# Antibody mutants against a DUF3263 domain-containing protein from Rhodococcus

The site targeted here is a chemical patchwork. Helices and loops of the target bring acids (Asp23, Glu24, Glu28, Glu5) close to greasy surface (Met8, Leu26, Ala27, Phe29, Leu31), while a second face is rich in bases (Arg38, Arg39, Arg75). A binder has to answer opposite charges a short distance apart and still bury nonpolar surface between them. The target is a DUF3263 domain-containing protein from unclassified Rhodococcus, and the binder is an antibody Fv with a heavy and a light chain.

Nothing below was measured: the structures and the binding outcomes alike were computed. Antibody residues are numbered sequentially along each chain, not by an antibody scheme.

Target sequence: MNDQEQRMIEYASQWMSYGGGDDEILAEFGLTPEQFYRRLLHLVSTPRVGGPNAKARGQLGRFSSKKVAAYATLRTAPIRR

Starting design: VH: EVQLVQSGPELKKPGASVKVSCKASGYTFTKGAINWVRQAPGQGLEWMGWIDTKTGKPTYADDFKGRFVFSLDTSVSTAYLQISSLKAEDTAVYYCERIYVRYNWGQGTLVTVSS VL: DIQVTQSPSSLSASVGDRVTITCITSTDEENEVNWYQQKPGKVPKLLISGNSILEPGVPSRFSGSGSGTDFTLTISSLQPEDVATYYCLQTYFFSSTFGQGTKVEIK

Predicted starting complex, target first:
Amino acid sequence: MNDQEQRMIEYASQWMSYGGGDDEILAEFGLTPEQFYRRLLHLVSTPRVGGPNAKARGQLGRFSSKKVAAYATLRTAPIRR
Amino acid sequence: EVQLVQSGPELKKPGASVKVSCKASGYTFTKGAINWVRQAPGQGLEWMGWIDTKTGKPTYADDFKGRFVFSLDTSVSTAYLQISSLKAEDTAVYYCERIYVRYNWGQGTLVTVSS
Amino acid sequence: DIQVTQSPSSLSASVGDRVTITCITSTDEENEVNWYQQKPGKVPKLLISGNSILEPGVPSRFSGSGSGTDFTLTISSLQPEDVATYYCLQTYFFSSTFGQGTKVEIK
Repeated sequence: MNDQEQRMIEYASQWMSYGGGDDEILAEFGLTPEQFYRRLLHLVSTPRVGGPNAKARGQLGRFSSKKVAAYATLRTAPIRR
Repeated sequence: EVQLVQSGPELKKPGASVKVSCKASGYTFTKGAINWVRQAPGQGLEWMGWIDTKTGKPTYADDFKGRFVFSLDTSVSTAYLQISSLKAEDTAVYYCERIYVRYNWGQGTLVTVSS
Repeated sequence: DIQVTQSPSSLSASVGDRVTITCITSTDEENEVNWYQQKPGKVPKLLISGNSILEPGVPSRFSGSGSGTDFTLTISSLQPEDVATYYCLQTYFFSSTFGQGTKVEIK
């Protein structure tokens, strides 16, 4: 894994129990939260040298998948009124 | 409804400065970023960079480091592009684009630089 | 350092034809491609984000695919209202780059 990929995993691991650090993702990575979580989900989908263990990958994967779904819902939701 | 309304067209002489505004409405301005995109007449789109609307931190593409300055006034939900020392090749339409959950474009601002 | 090569630069096709536009990036590291449509005299419009995600209100004849360095926008059945220039935008941490554009015309 490269340095940016490692930073993403560390950031998500740090903030996952607080619901994520979504408001800071753009400033920290130059990605929208949806982009960040799509890339994070891809990163943790397979074992990688120097990467998180199977339990951590499972936790990060489920968290990232929920985030991607939540942002996709917000992106496609009609204006309700 | 999300809207980005840009300031009107500008006619400038070489060496002058211009400030294009992009007023946002219909969403929380301090979430996301504003892209700036240039299109010279008959040419393609060029990404100039962006500004994080929460922090006010700009990022510039390499070709736009220098005479181009992004700024904000969050009290009126407005992003600005300032171009100094205008050159003829700065003649273009300048677009702002919101990026976050959804993507929205301003209508563009034509800046014409001629003697 | 990221360079984006879009091809073809222009094409002419008949109504109902399948149209394919390709975007090739200089690196495959953690990049995504968005696709934009710009009709003559109009502002650009986002069609596809995240390589393949169709934006709300975009007709289903548009699709995006690809990974690594090769990305494709496909129009399954070209319509008269699809006359436009199409741009890919490659994104990487803090930076983005537009392709040169593909002008699509009806012959």

In the starting model, heavy Lys31 and Lys54 paired with the target's Asp23 and Glu24, light Glu32 and Glu55 paired with its Arg38 and Arg75, and light Phe93 and Phe94 covered its greasy patch. This was the first running best.

## Heavy arginine 102 to leucine, light isoleucine 53 to phenylalanine, light phenylalanine 93 to serine

This triple mutant was a far poorer predicted binder, and the starting design remained the running best. Heavy Arg102, in the third heavy loop, had hydrogen-bonded through its side chain to the target's backbone at Leu74, Arg75 and Ala77. Light Ile53 had lain against the target's Arg38, and light Phe93 against Gln4, Met8, Phe29 and Leu31. The mutant could not be placed reliably on the target, so its new contacts cannot be read. Losing arginine's polar reach and phenylalanine's greasy bulk together may explain the drop, but the shares are unknown.

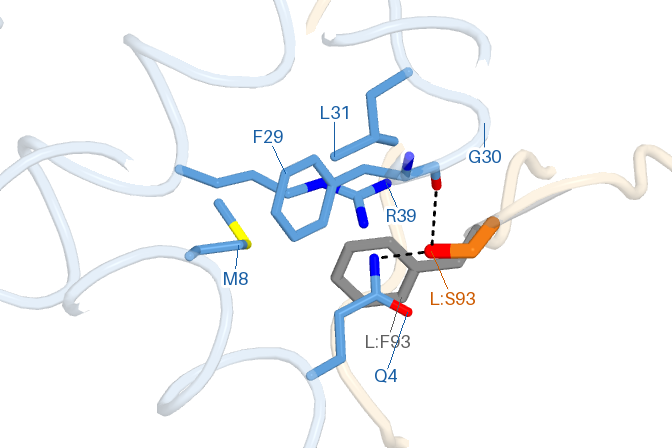
Close-up of light phenylalanine 93 to serine, with the old side chain gray, the new one orange and target residues including Gln4, Met8, Phe29 and Leu31 blue. These views use one predicted model apiece and draw its polar contacts as dashes; the text goes by what most predictions agree on, which may be fewer bonds.

## Heavy aspartate 52 to asparagine, light phenylalanine 94 to lysine

The double mutant was a poorer predicted binder, so neither mutation was kept. Heavy residue 52, in the second heavy loop, made only marginal contact with the target's Leu26 and Ala27 before and after. Light Phe94, in the third light loop, had covered Ala27, Glu28, Phe29 and Gly30. Lysine kept contact with Phe29 and gained a side-chain hydrogen bond to the backbone of Ala27. A likely reason for the loss is that a flexible charged chain covers nonpolar surface less well than an aromatic ring.

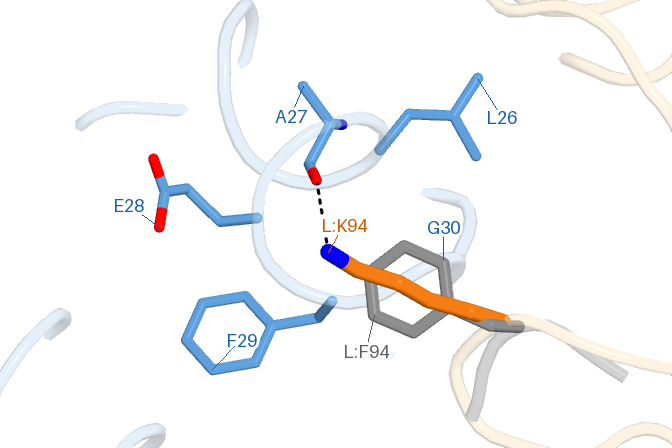
Close-up of light phenylalanine 94 to lysine beside the target's Ala27, Glu28, Phe29 and Gly30.

## Heavy valine 101 to tryptophan, light glutamate 30 to tryptophan

With two tryptophans, this mutant was a poorer predicted binder and was set aside. Heavy Val101 had nestled against the target's Tyr71, Leu74 and Arg75; the tryptophan touched only Leu74, and neighboring heavy Arg102 lost its hydrogen bond to the backbone of Arg75. Light Glu30, in the first light loop, had sat uncomfortably near the target's Glu5, with its backbone hydrogen-bonded to Arg39. Tryptophan there stacked against Arg39 and His42 instead. Perhaps the bulk at heavy 101 was too much for a spot that valine filled, though the two mutations were not separated.

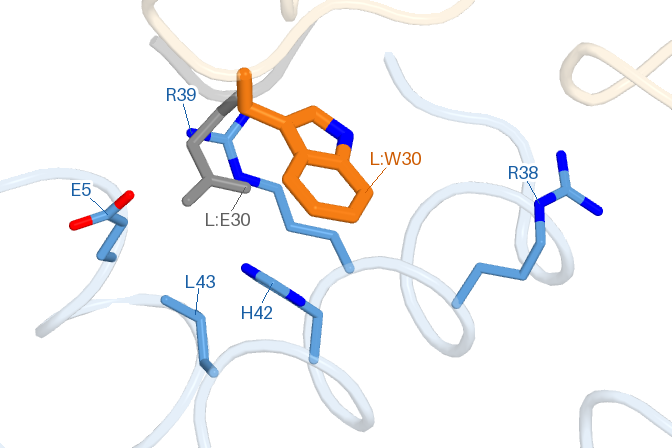
Close-up of light glutamate 30 to tryptophan beside the target's Glu5, Arg39 and His42.

## Heavy threonine 55 to lysine, light asparagine 31 to glutamine

This mutant was a better predicted binder, and both mutations went into the running best. Heavy Thr55, in the second heavy loop, had only grazed the target's Ala27. Lysine lay against Ala27 and formed a salt bridge with Glu28, a sensible match of positive charge to an acidic edge. Light residue 31 stayed at the margin near Arg39 either way. The salt bridge between light Glu55 and the target's Arg75 disappeared, so the gain came despite a loss elsewhere.

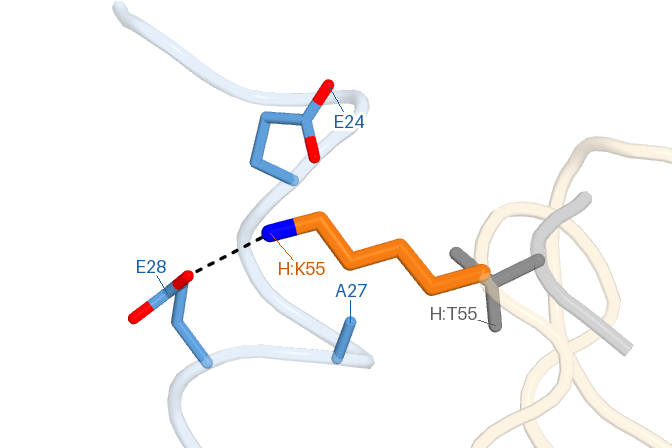
Close-up of heavy threonine 55 to lysine beside the target's Glu24, Ala27 and Glu28.

## Heavy lysine 54 to arginine, light serine 96 to arginine

The two arginines gave a better predicted binder, and both were carried forward. Heavy Lys54 had already paired with the target's Glu24; arginine paired with both Asp23 and Glu24, plausibly because its larger charged group can serve two acids. Light Ser96, in the third light loop, had made no lasting contact, whereas arginine's side chain hydrogen-bonded to the backbone of Gly30. Light Thr91 also gained a hydrogen bond to the target's Gln35. Which mutation mattered more was not tested.

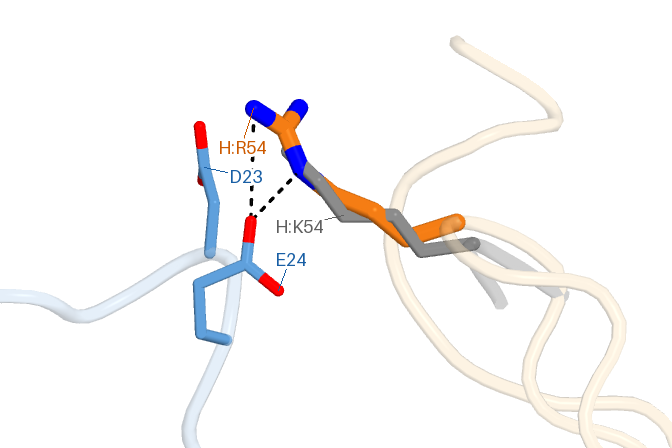
Close-up of heavy lysine 54 to arginine beside the target's Asp23 and Glu24.

## Heavy arginine 54 to histidine, light threonine 91 to leucine

This mutant was an equivalent predicted binder, and the running best stayed as it was. Histidine gave up the salt bridges to the target's Asp23 and Glu24 but kept a hydrogen bond to Glu24. Light Leu91 exchanged threonine's hydrogen bond with Gln35 for simple packing. Light Glu32 lost its own bond to Gln35, while heavy Tyr103 gained one. These gains and losses may have roughly cancelled.

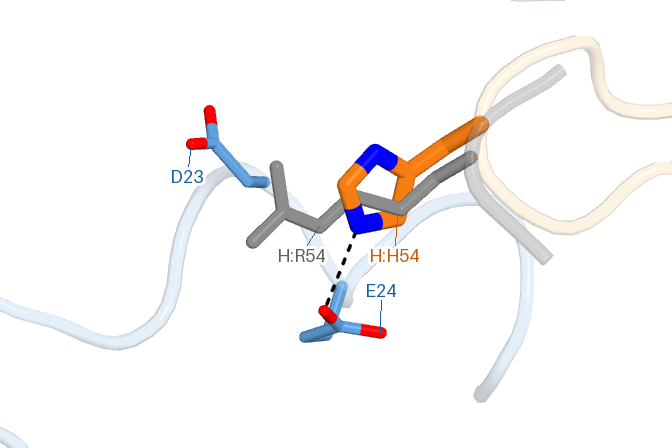
Close-up of heavy arginine 54 to histidine beside the target's Asp23 and Glu24.

## Heavy lysine 55 to tyrosine, heavy isoleucine 99 to threonine, light glutamate 30 to aspartate

The triple mutant was a better predicted binder, and all three mutations joined the running best. Heavy Lys55 had salt bridges with the target's Glu24 and Glu28. Tyrosine replaced them with a hydrogen bond to Glu24 and packing over Glu24 and Ala27; a ring with a polar end may suit a place where acid and nonpolar surface meet. Heavy residue 99, in the third heavy loop, stayed peripheral near Leu26 and Thr32. Light Asp30 kept its backbone hydrogen bond to Arg39 and no longer crowded Glu5, although neighboring light Glu29 now did.

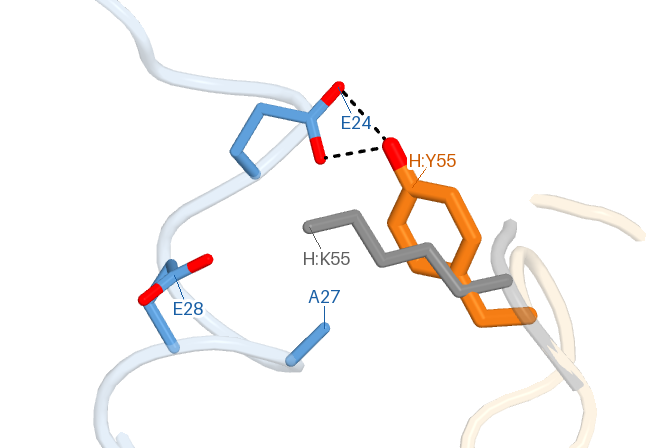
Close-up of heavy lysine 55 to tyrosine beside the target's Glu24, Ala27 and Glu28.

## Light glutamate 29 to proline, light glutamate 55 to aspartate, light phenylalanine 93 to valine

Changing these three light-chain residues gave a far poorer predicted binder, and none was retained. Light Glu29 had hydrogen-bonded to the target's Asn2 while sitting near like-charged Glu5; proline touched nothing. Light Glu55 had been marginal beside Arg75, and aspartate lost even that. Light Phe93 had packed over Gln4, Met8, Phe29, Leu31 and Arg39, where valine made only fleeting contact. Valine's smaller, nonaromatic side chain probably left this pocket underfilled, but the other two mutations may share the blame.

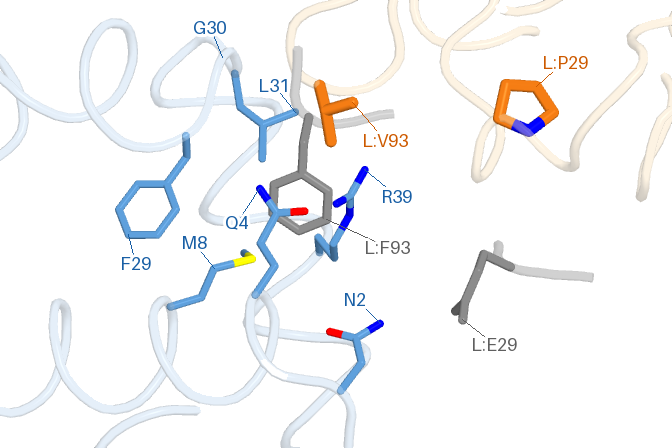
Close-up of light phenylalanine 93 to valine and light glutamate 29 to proline, with the target's Asn2, Gln4, Met8, Phe29 and Leu31.

## Heavy valine 101 to threonine, heavy tyrosine 103 to glutamine

This mutant was a poorer predicted binder, leaving the running best in place. Threonine at heavy 101 still packed on the target's Tyr71 and Leu74 but lost Arg75. Heavy Tyr103 had only brushed Thr32, and glutamine did not reach the target. Putting a polar group where valine met mostly nonpolar surface may have cost something. Heavy Tyr55 also lost its hydrogen bond to Glu24, so the cause remains shared.

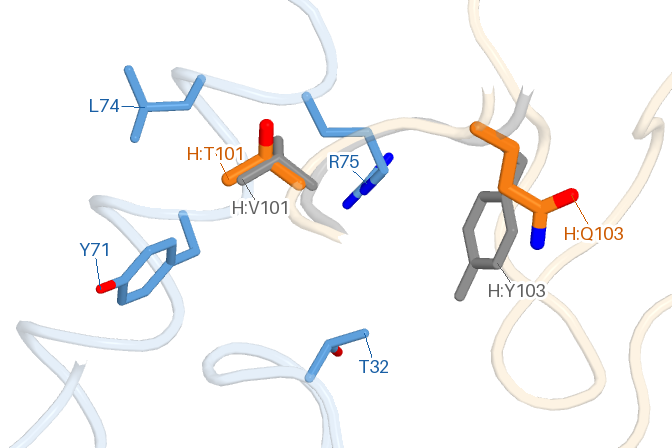
Close-up of heavy valine 101 to threonine and heavy tyrosine 103 to glutamine beside the target's Thr32, Tyr71, Leu74 and Arg75.

## Light glutamate 55 to glutamine, light phenylalanine 93 to threonine

The double mutant was a poorer predicted binder, and neither mutation was adopted. Light residue 55 remained marginal beside the target's Arg75 with or without its charge. At light 93, threonine kept only the packing on Gln4, giving up Met8, Phe29, Leu31 and Arg39. A short polar side chain is an unpromising substitute for a ring on such greasy surface, which may account for much of the loss.

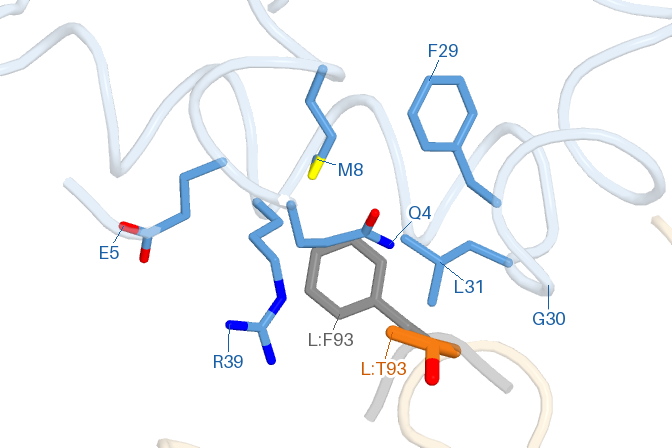
Close-up of light phenylalanine 93 to threonine beside the target's Gln4, Met8, Phe29, Leu31 and Arg39.

## Heavy arginine 54 to lysine, heavy arginine 102 to glutamine

This mutant was a predicted binder on a par with the running best, which was left unchanged. Heavy Lys54 kept the salt bridge with the target's Glu24 but not the packing on Asp23 and Glu24. Heavy Gln102 still hydrogen-bonded to the backbone of Arg75 but lost those at Leu74 and Ala77, along with packing on Arg75 and Ile79. The contacts alone would suggest a loss, and they do not explain why none was predicted.

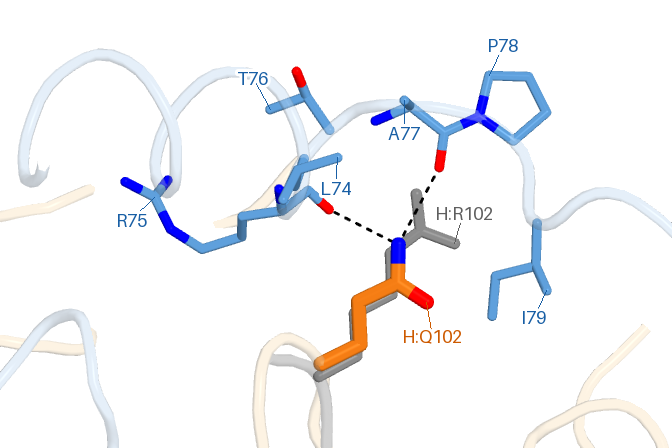
Close-up of heavy arginine 102 to glutamine beside the target's Leu74, Arg75, Ala77 and Ile79.

## Heavy arginine 54 to lysine, light aspartate 30 to proline

Pairing lysine with proline gave a poorer predicted binder, and both mutations were dropped. Lysine again held the salt bridge to the target's Glu24 without the wider packing. Light Pro30 kept the backbone hydrogen bond to Arg39, so the contacts show little reason for the decline. Proline's stiffness may have disturbed the loop, but no mutant tested it alone.

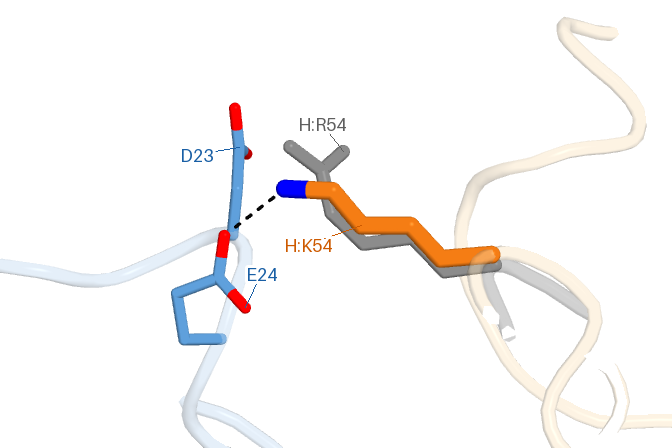
Close-up of heavy arginine 54 to lysine, made alongside light aspartate 30 to proline, with the target's Asp23 and Glu24.

## Heavy arginine 54 to tyrosine, light phenylalanine 93 to leucine, light phenylalanine 94 to glycine

This triple mutant was a far poorer predicted binder, and the running best stood. Heavy Tyr54 still packed on the target's Asp23 and Glu24, with a hydrogen bond to Glu24 in place of the salt bridge. Light Leu93 kept only Gln4 from phenylalanine's broad set of partners. Light Gly94 gave up the packing on Glu28, Phe29 and Gly30, leaving a backbone-to-backbone hydrogen bond with Gly30. Removing two neighboring rings probably exposed much of the greasy patch, though the change at heavy 54 may also have contributed.

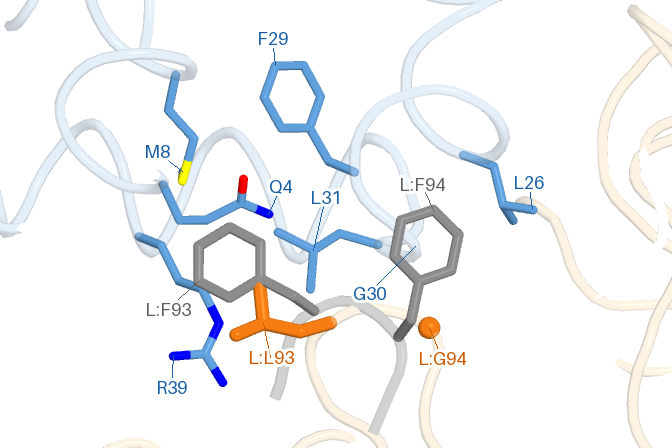
Close-up of light phenylalanine 93 to leucine and light phenylalanine 94 to glycine beside the target's Gln4, Met8, Phe29, Gly30 and Leu31.

## Heavy threonine 99 to valine, heavy tyrosine 103 to phenylalanine, light phenylalanine 94 to tyrosine

The mutant was a poorer predicted binder, and its mutations were not kept. Heavy residues 99 and 103 remained peripheral, near the target's Leu26 and Thr32. Light Tyr94 still packed on Phe29 and Gly30, and its side chain added hydrogen bonds to the backbone of Ala27, Glu28 and Phe29. Those contacts look favorable, so they do not explain the result. Heavy Tyr55 did lose its hydrogen bond to Glu24, which may be part of it.

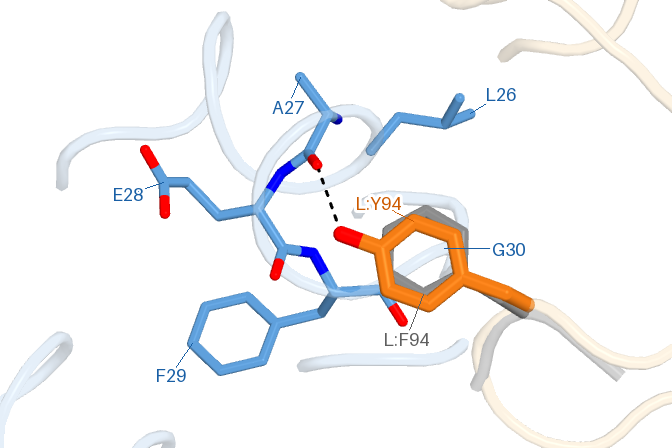
Close-up of light phenylalanine 94 to tyrosine beside the target's Ala27, Glu28, Phe29 and Gly30.

## Heavy arginine 54 to lysine, heavy threonine 99 to isoleucine

This mutant, which restored the starting isoleucine at heavy 99, was a poorer predicted binder and was not carried forward. Heavy Lys54 retained packing and a salt bridge with the target's Glu24 but lost Asp23. Heavy Ile99 only grazed Leu26. Heavy Arg102 lost its hydrogen bond to the backbone of Leu74, a possible indirect cost. The direct contacts at heavy 99 are too slight to settle the matter.

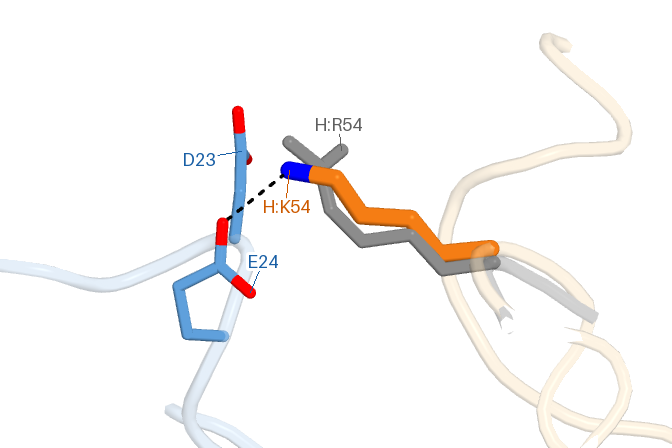
Close-up of heavy arginine 54 to lysine, made alongside heavy threonine 99 to isoleucine, with the target's Asp23 and Glu24.

## The overall best

The overall best was the mutant that brought in heavy Tyr55, heavy Thr99 and light Asp30, on top of the earlier heavy Arg54, light Gln31 and light Arg96. It was a far better predicted binder than the starting design, with a confidently modelled interface.

Final sequence: VH: EVQLVQSGPELKKPGASVKVSCKASGYTFTKGAINWVRQAPGQGLEWMGWIDTRYGKPTYADDFKGRFVFSLDTSVSTAYLQISSLKAEDTAVYYCERTYVRYNWGQGTLVTVSS VL: DIQVTQSPSSLSASVGDRVTITCITSTDEDQEVNWYQQKPGKVPKLLISGNSILEPGVPSRFSGSGSGTDFTLTISSLQPEDVATYYCLQTYFFSRTFGQGTKVEIK

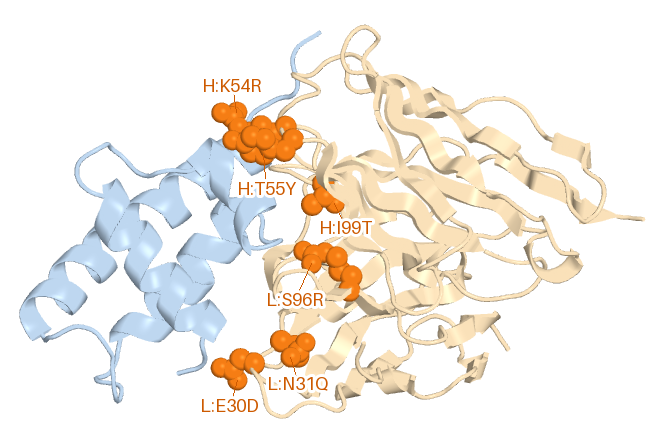
The whole final complex, with the target pale blue, the binder pale orange and the side chains that differ from the starting design shown as orange spheres.

## What this target wants from a binder

The predictions favor aromatic bulk at light 93 and 94, over the target's Met8, Ala27, Phe29 and Leu31. Every mutant that replaced either phenylalanine was poorer, whether the newcomer was small, polar, charged or, at 94, tyrosine. Each also carried other mutations, so the pattern is consistent rather than proven.

Against the acidic edge, the modelled interface uses heavy Lys31 on Asp23 and a basic or hydrogen-bonding residue at heavy 54 on Glu24. Arginine is the favored choice at 54, but only loosely: mutants with histidine or lysine there sometimes held level. Heavy 55 improved in two steps, from threonine to lysine to tyrosine, each with companion mutations, which favors a side chain that can both engage Glu24 and cover Ala27.

In the third heavy loop, valine at 101 looks well sized for Tyr71, Leu74 and Arg75, since mutants with larger tryptophan or more polar threonine were poorer. At heavy 102, a side chain able to hydrogen-bond to the target's backbone seems wise; glutamine was tolerated in the one mutant that carried it, while leucine appeared only in a mutant that failed badly.

On the light chain, Glu32 faces Arg38, and Arg96 reaches the backbone of Gly30. At light 30, aspartate is favored over glutamate, while tryptophan and proline are best avoided, as is more negative charge near Glu5.